The target was a dinitrogenase iron-molybdenum cofactor biosynthesis domain-containing protein from Desulfovibrio.

Target sequence: MKKILIALHGDEVSPRFDQTGEAWIGTIHDGAIMRRRNVVLPQASSEGLCHLAVTEGVDAIVCGGIEDEFYQYLHWKRITVYDNVIGPMEQVAQAYMEGSLAAGAVFTEGEQP

Starting antibody Fv, numbered sequentially along each chain: VH: QVQLQQPGTDLVKPGASVKLSCKASGYTSTSLIIHWVKQRPGQGLEWIGNIFTSLETTNQNEKFKNKATLTVDKSSSTAYMHLSSLTSEDSAVYYCAINKSRGLYWGQGTTLTVSS VL: DIVMTQSQKFMSTSVGDRVSVTCKASQNVGYFLAWYQQKPGQSPKALIYSATNRASGVPDRFTGSGSGTDFTLTISDVQSEDLTEYFCEQNEDGPFTFGGGTKLEIK

Predicted starting complex, target first:
């Protein structure tokens, strides 16, 4: 099983890691989402997202812009960081399940696999 | 541009302790990874450890666990490395460096001389 | 600890030449590899981060390549100011470790 955290702004990947107040967490097995939930942070913070990712034991995190301190921390915790991702959360989750998600990926409305 | 300011030299007696400083300026973010690296004359570079300033965590080379203590004073943007029980083996240039784009950007170094 | 090996301590070259400095990691470090230049009496200067990306202000003649365990810093059109020492560093896992250095000298 793989667990992924997507930093959210509305229904899309949050453009700024440090201004993220909500996360989507999905547990994935055999290309399907087995569990999903949204987590609202007490306040938007990079530290809070990092601690959530570690506490939840995620294998990967998806975000927009992220400062080097938090990128390196997540890497040291063996969490794969897909940074500079833009687009709707649902398309990003689908790309991750298909193994096609990369850092810097851009998803726009109407672009479906 | 970020600048890292270190005192150029320090002279200390064997058995004493010293607190080396590294002041960061010109940076627009309080989120830093500050590294400390030792270089003895004619020898290679040794990573001592780092401090994650926003996450408030330190990581340290086990070789230096009883020698060096890393701290930061956020109000002055100054990192410190405390070296204890100094011997001639501690005579070296000590660099601080910041982590930017997953590489190190270095201060000018402090030359520490431990001499009787 | 991950051992970083630069097998050639000295390399001879001439201004205008192309030279390649190699670095080998004792285990897979992915792309978590940096290159630094150090001139006598100066601190190290960042050249390459993430194995292949040039640091800000670094001339295009410096190119990093490789991943995993085998890495190369290539200097095309060597300039006189490039005749100095180069270190690799892995930052994949702690303790971070450095290669022993390679000194470029005039041929």
């Amino acid at each position: 099983m793989k667990k992924i955290l997507i930093a959210l702004h509305g229904d899309e990947v949050s453009p700024r890691f440090d201004q993220t107040g909500e996360a989507w967490i999905g547990t994935i097995h055999d290309g399907a989402i087995m569990r999903r939930r949204n987590v609202v942070l007490p306040q938007a913070s990079s530290e809070g997202l990092c601690h959530l990712a570690v506490t939840e034991g995620v294998d990967a995190i998806v975000c927009g812009g992220i400062e080097d301190e938090f990128y390196q921390y997540l890497h040291w915790k063996r969490i794969t960081v897909y940074d500079n991702v833009i687009g709707p959360m649902e398309q990003v989750a689908q790309a991750y399940m298909e193994g096609s998600l990369a850092a810097g990926a851009v998803f726009t409305e109407g672009e479906q696999p | 541009q970020v600048q890292l300011q270190q005192p150029g030299t320090d002279l200390v007696k064997p058995g004493a302790s010293v607190k080396l400083s590294c002041k960061a300026s010109g940076y627009t973010s309080t989120s830093l990874i500050i590294h400390w690296v030792k270089q003895r004359p004619g020898q290679g570079l040794e990573w001592i450890g780092n401090i994650f300033t926003s996450l408030e965590t330190t990581n340290q080379n086990e070789k230096f666990k009883n020698k060096a203590t890393l701290t930061v004073d956020k109000s002055s943007s100054t990192a410190y490395m405390h070296l204890s029980s100094l011997t001639s083996e501690d005579s070296a240039v000590y660099y601080c460096a910041i982590n930017k784009s997953r590489g190190l950007y270095w201060g000018q170094g402090t030359t520490l001389t431990v001499s009787s | 600890d991950i051992v970083m090996t630069q097998s050639q301590k000295f390399m001879s070259t001439s201004v205008g030449d192309r030279v390649s400095v190699t670095c080998k990691a004792s285990q897979n470090v992915g792309y978590f590899l940096a290159w630094y230049q150090q001139k006598p009496g100066q601190s190290p200067k960042a050249l390459i981060y993430s194995a292949t990306n040039r640091a800000s202000g670094v001339p295009d003649r410096f190119t990093g390549s490789g991943s995993g365990t085998d890495f190369t810093l290539t200097i095309s059109d060597v300039q006189s100011e490039d005749l100095t020492e180069y270190f690799c560093e892995q930052n994949e896992d702690g303790p971070f470790t450095f290669g022993g250095g390679t000194k470029l000298e005039i041929k």

All structures and binding effects described here were computed predictions, and none was measured.

When heavy L55F/light D93N was introduced, the binder was predicted to bind the target less well than the starting design. In CDR-H2, Phe55 kept the leucine's contacts with target Glu47, Phe70 and Tyr73 and its backbone hydrogen bond to Glu69, while trading packing against Glu69 for Cys50. In CDR-L3, the neutral Asn93 gave up the aspartate's salt bridge to target Arg78. The lost charge pair may have been costly, but the two effects could not be separated. The starting design remained the baseline.

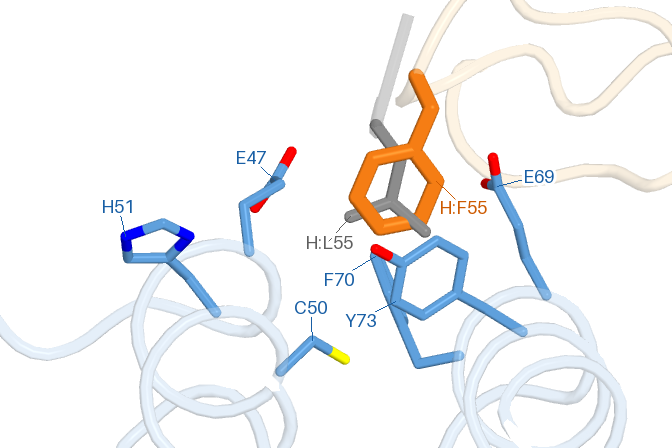
Heavy L55F, with the old side chain in gray, the new one in orange, and target Glu47, Cys50, Glu69, Phe70 and Tyr73 in blue. These views use one predicted model apiece and draw its polar contacts as dashes; a bond that most other predictions lack is treated as absent in the text.

The complex formed with heavy I33S/light D93N was predicted to be tighter than the baseline. In CDR-H1, Ile33 had rested against target Glu69 and Gln72, whereas Ser33 hydrogen-bonded to Gln72. Heavy His35 also gained a hydrogen bond to this glutamine, and heavy Asn99 came into contact with it. A small hydroxyl probably suited the target amide better than a branched hydrocarbon, although serine was not tested alone. The gain came even though light Asn93 again lacked the salt bridge and light Glu92 lost its packing against target His75. Both substitutions entered the baseline.

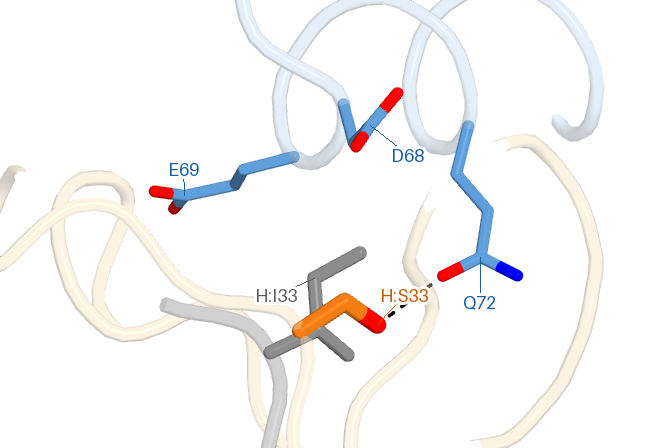
Heavy I33S beside target Asp68, Glu69 and Gln72.

Relative to this baseline, heavy S29V/light E92F sharply lowered predicted affinity. No reliable arrangement of the complex emerged, so only the former contacts could be examined. Heavy Ser29, in CDR-H1, had hydrogen-bonded to target Glu67. Light Glu92, in CDR-L3, had hydrogen-bonded to target His75, formed a salt bridge with Arg78, and bound both through backbone hydrogen bonds. Neither nonpolar replacement could supply the side-chain interactions, and both were discarded.

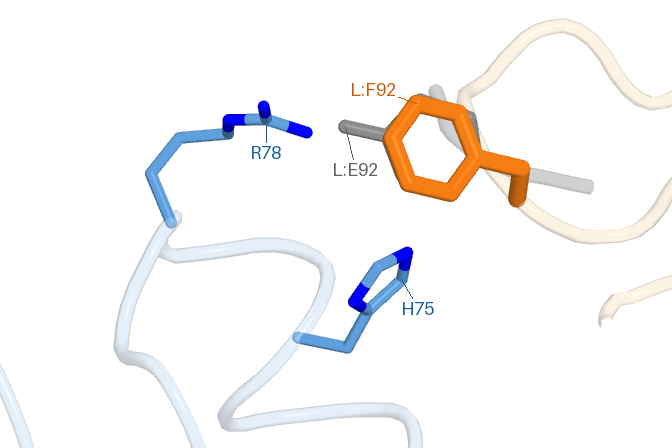
Light E92F beside target His75 and Arg78.

Swapping in light E92M alone left a much weaker predicted binder, again without a dependable binding mode. Methionine is flexible and similar in length to glutamate, which suggested that the missing carboxylate mattered more than shape. With light Asp93 already replaced, Glu92 had been the remaining acidic partner of target Arg78, and it was retained.

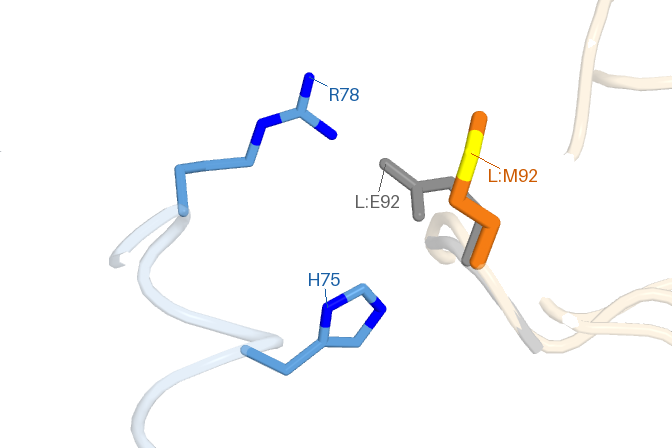
Light E92M beside target His75 and Arg78.

Heavy S29H/N50W was a large predicted setback. His29 made no persistent contact in place of the serine's hydrogen bond to target Glu67. In CDR-H2, Asn50 had only grazed target Gln72 and Trp76, while Trp50 lay against Tyr73 and Trp76. The binder shifted, however. Heavy Ser31 exchanged its hydrogen bonds to target Glu67 and Glu69 for one to Glu47, and heavy Leu32 lost its backbone bond to Glu69. The bulky indole may have gained aromatic contact by displacing CDR-H1, and the design was set aside.

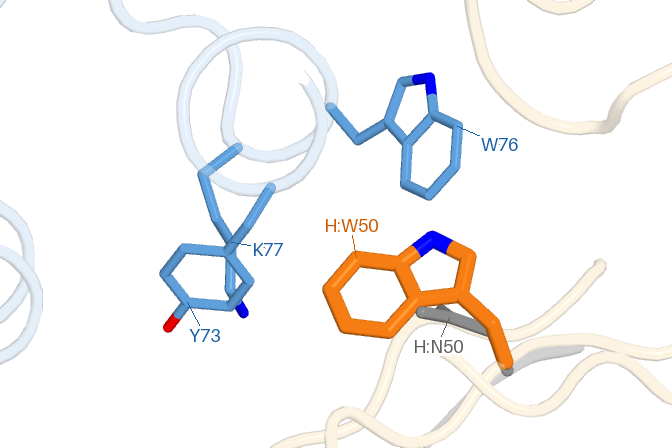
Heavy N50W near target Tyr73, Trp76 and Lys77, with the old binder superimposed on the new pose.

With heavy F52I/light F32W, the binder was expected to bind far less well, and it could not be placed reliably on the target. Heavy Phe52, in CDR-H2, had spanned target Glu69, Gln72 and Tyr73, a surface that a shorter, branched isoleucine might cover poorly. Light Phe32, in CDR-L1, had leaned on target His75, where tryptophan would need more room. Either change could have been responsible, and neither was kept.

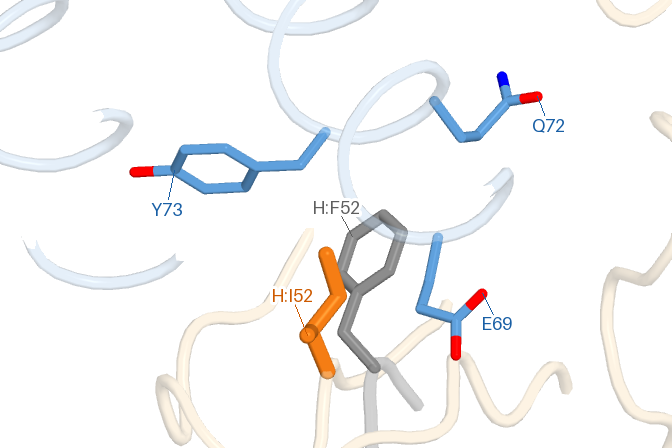
Heavy F52I beside target Glu69, Gln72 and Tyr73.

The complex bearing heavy L32Y/N59M was predicted to be about as tight as the baseline. Tyr32 preserved the backbone hydrogen bond to target Glu69, and Met59, in CDR-H2, touched target Trp76 as the asparagine had. Heavy Thr57 gained contact with target Tyr73, while heavy Trp47 and light Phe96 lost theirs with Trp76. Packing appeared to have been redistributed without net benefit, and the baseline stood.

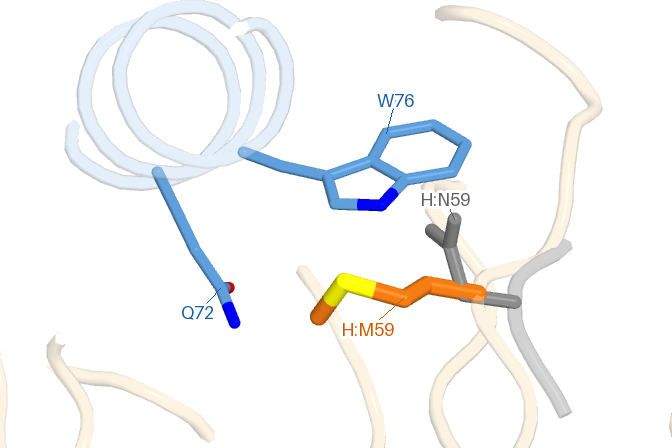
Heavy N59M beside target Gln72 and Trp76.

Against the same baseline, heavy K100R/light G94D greatly reduced predicted affinity and yielded no trustworthy complex. Heavy Lys100, in CDR-H3, had only brushed target Asp68, and light Gly94, in CDR-L3, had only brushed Trp76, so lost contacts did not explain the result. Replacing glycine may have strained the loop or put a charge too near the target indole. The pair was rejected.

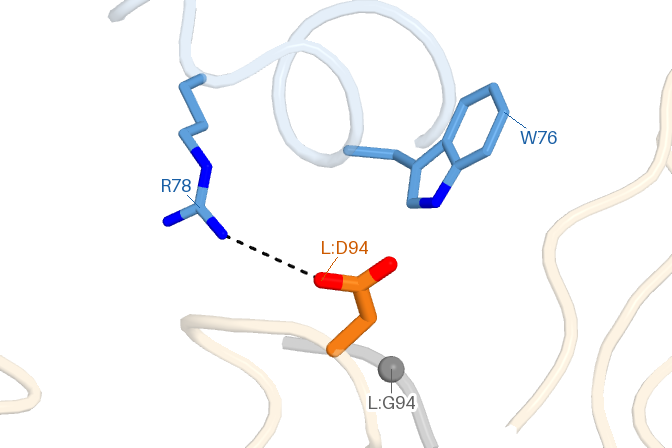
Light G94D beside target Trp76 and Arg78.

Introducing heavy S101Y/R102G into CDR-H3 gave a weaker predicted binder. Tyr101 kept the backbone hydrogen bond to target Asp68 and added packing against it. Arg102, however, had lain along target Tyr71 and formed a salt bridge with Asp83, and glycine offered only a marginal approach to Gln72. Hydrogen bonds from heavy His35 to target Gln72 and from light Glu92 to His75 also disappeared. Removing the long, charged arginine was the likelier cause, and the baseline was unchanged.

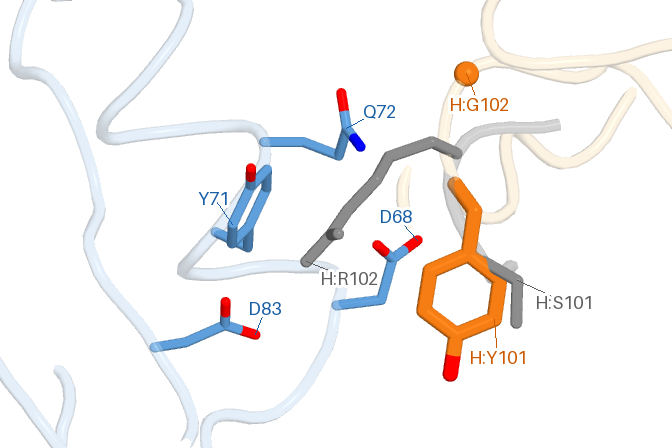
Heavy S101Y/R102G among target Asp68, Tyr71, Gln72 and Asp83.

The predicted outcome for heavy L32I/S54G was a severe setback, with no credible docked structure. Both original residues had made backbone hydrogen bonds to target Glu69. Ser54, in CDR-H2, had also bound that glutamate through its hydroxyl and contacted target Phe70. Glycine removed the hydroxyl, and a β-branched isoleucine might have disturbed the CDR-H1 backbone, so either could have loosened the hold on Glu69. Neither was carried forward.

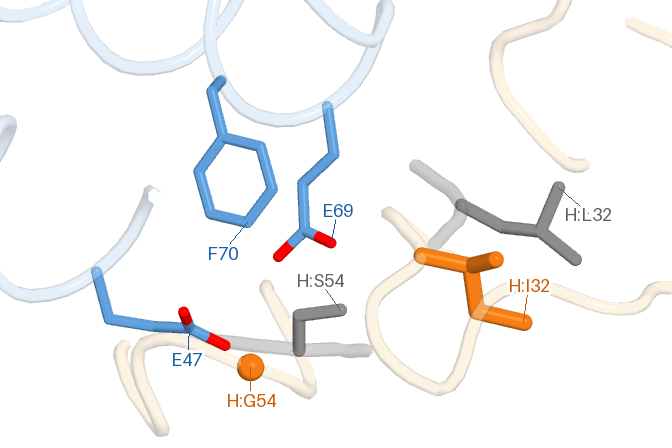
Heavy L32I/S54G beside target Glu47, Glu69 and Phe70.

When heavy S31R/light E92Y was made, predicted binding was far worse and the binder's position was unresolved. Heavy Ser31 had hydrogen-bonded to target Glu67 and Glu69. Arginine complements these residues in charge but may have been too long for the site. Its effect could not be judged, because tyrosine also removed the light Glu92 carboxylate, whose replacement alone had already been highly damaging. The design was dropped.

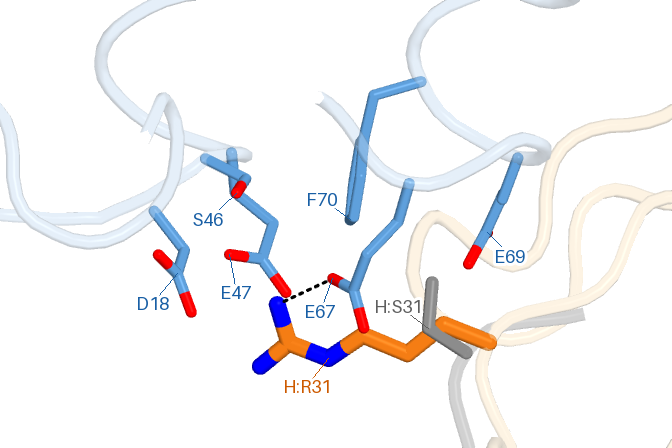
Heavy S31R near target Asp18, Glu47, Glu67, Glu69 and Phe70.

The complex with heavy T53H was predicted to be looser than the baseline. This CDR-H2 position kept its backbone hydrogen bond to target Glu69, while heavy Ser31 lost its bond to Glu69 and gained packing against Glu67. These modest changes did not clearly explain the decline, although the larger imidazole may have crowded the neighboring loop. Threonine stayed in place.

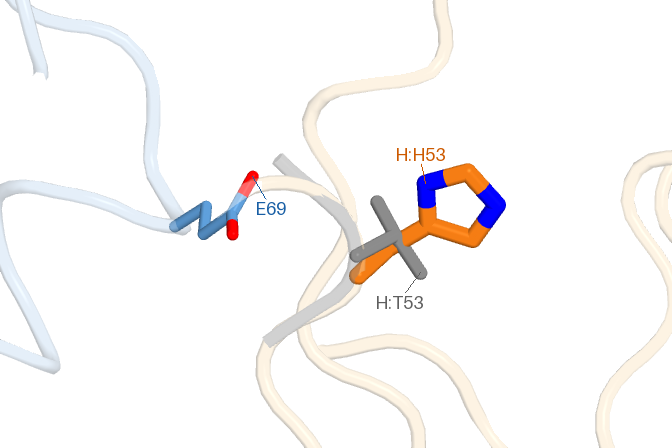
Heavy T53H beside target Glu69.

Compared with the baseline, heavy N59F/light N91Y lowered predicted affinity substantially. Heavy Phe59 extended the asparagine's contact with target Trp76 to Tyr73 and Lys77, whereas light Tyr91, in CDR-L3, stayed as peripheral to target His75 as its predecessor. Heavy Ser54 gained contact with target Glu47, and heavy Leu55 lost its backbone bond to Glu69. The contacts did not account for so large a decline. One of the new rings may have fitted poorly, and both were discarded.

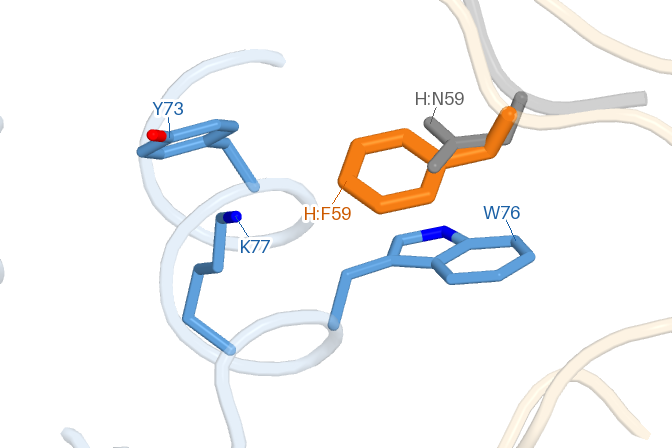
Heavy N59F beside target Tyr73, Trp76 and Lys77.

Swapping in heavy F52L/S101G produced a much weaker predicted binder, with no well-defined complex. Leucine, like isoleucine earlier, removed the ring that had covered target Glu69, Gln72 and Tyr73. Gly101 could in principle retain the backbone bond to target Asp68, but might have made CDR-H3 too flexible. The recurring result suggested a need for an aromatic residue at heavy position 52, although it was never changed alone. The baseline was kept.

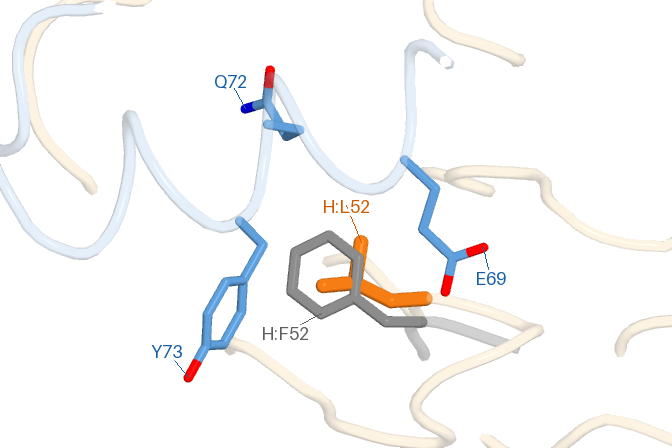
Heavy F52L beside target Glu69, Gln72 and Tyr73.

Heavy L55F on its own was a predicted improvement. Phe55 maintained the contacts with target Glu47, Phe70 and Tyr73 and reached Cys50, while heavy Ser31 gained packing against target Phe70 and heavy Ser54 against Glu47. Fuller coverage of this largely hydrophobic patch apparently outweighed the loss of hydrogen bonds to target Glu69 from heavy Ser31 and the position 55 backbone. The earlier decline with L55F/D93N may therefore have reflected light D93N or the absence of heavy Ser33. Phe55 joined the baseline.

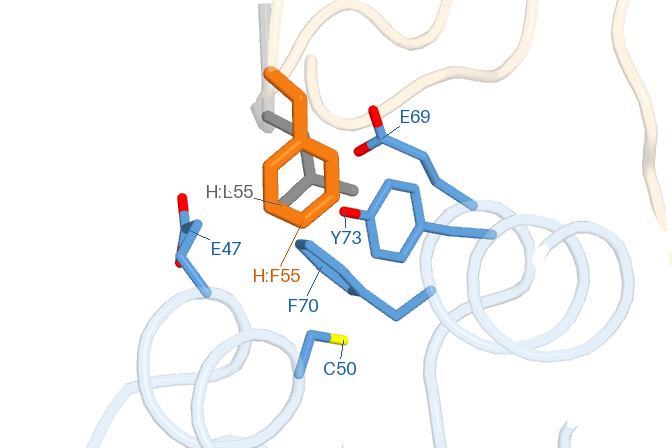
Heavy L55F among target Glu47, Cys50, Glu69, Phe70 and Tyr73.

With heavy S101N/light F32N, the binder was predicted to bind about equally well. Heavy Asn101 preserved the backbone hydrogen bond to target Asp68. Light Asn32 largely withdrew from target His75, and light Glu92 lost a hydrogen bond to the same histidine. These His75 contacts thus seemed dispensable, unless Asn101 compensated for them. The substitutions were not adopted.

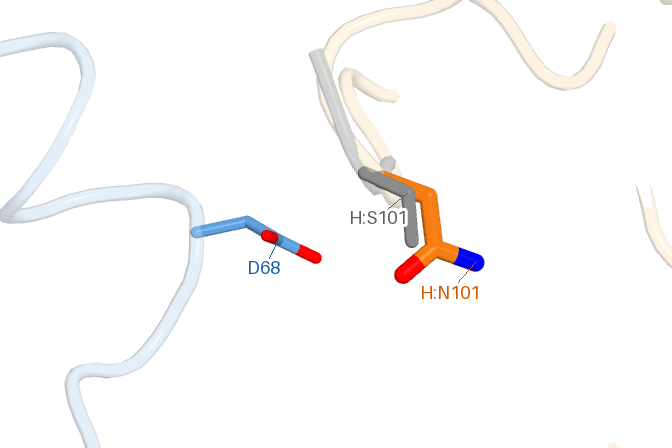
Heavy S101N beside target Asp68.

The complex bearing heavy T53S/N99Y was predicted to be tighter than the baseline. Ser53 kept the threonine's backbone hydrogen bond to target Glu69. In CDR-H3, Asn99 had contacted only target Gln72, whereas Tyr99 lay against Asp68, Tyr71 and Gln72. A broad ring with a polar tip plausibly suited this mixed aromatic and polar surface, although a contribution from Ser53 could not be excluded. Both substitutions were retained.

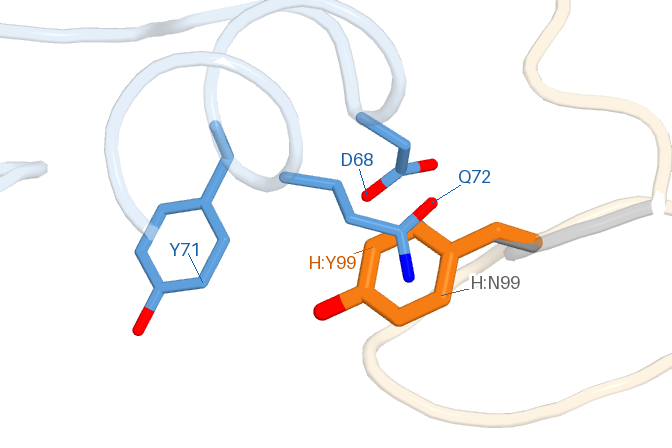
Heavy N99Y beside target Asp68, Tyr71 and Gln72.

The best design overall therefore carried heavy I33S/T53S/L55F/N99Y and light D93N. Its interface was modelled with confidence, and it was predicted to bind far better than the starting design.

Final sequence: VH: QVQLQQPGTDLVKPGASVKLSCKASGYTSTSLSIHWVKQRPGQGLEWIGNIFSSFETTNQNEKFKNKATLTVDKSSSTAYMHLSSLTSEDSAVYYCAIYKSRGLYWGQGTTLTVSS VL: DIVMTQSQKFMSTSVGDRVSVTCKASQNVGYFLAWYQQKPGQSPKALIYSATNRASGVPDRFTGSGSGTDFTLTISDVQSEDLTEYFCEQNENGPFTFGGGTKLEIK

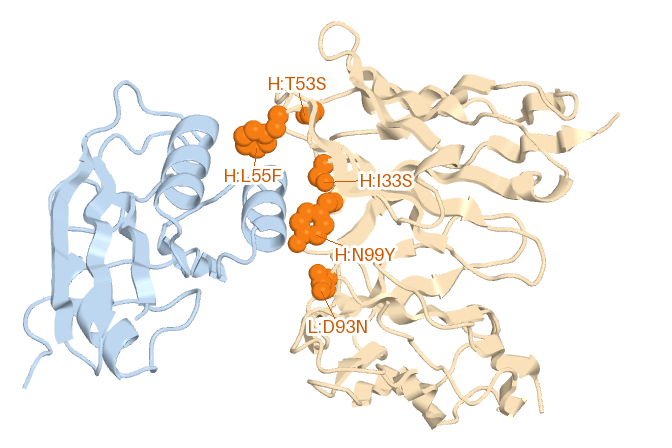
The whole final complex, with the target in pale blue, the binder in pale orange, and side chains that differ from the start as orange spheres.

Taken together, the predictions favored a binder that followed the target's helical face from Asp68 to Trp76 and held a charged residue at either side. Target Glu67 and Glu69 were served by small hydroxyl side chains at heavy positions 31 and 54 and by the backbone of heavy positions 32, 53 and 54. Target Gln72 suited the compact hydrogen-bonding partners heavy Ser33 and His35. Aromatic rings were favored at heavy position 52 over target Tyr73, at 55 against Cys50 and Phe70, and at 99 beside Tyr71, while heavy Trp47, heavy Asn59 and light Phe96 surrounded target Trp76. The clearest requirement was an acidic residue at light position 92, facing target Arg78, and heavy Arg102 appeared worth keeping opposite target Asp83.

The predictions argued against uncharged replacements for light Glu92 and against histidine at heavy position 53. Less directly, since the evidence came from paired substitutions, they disfavored aliphatic residues at heavy position 52, glycine at heavy positions 54 and 102, large rings at heavy positions 50 and 59 or light position 91, and aspartate at light position 94. Added bulk was favored only where it extended packing while leaving most of the polar network around target Glu69 and Gln72 intact.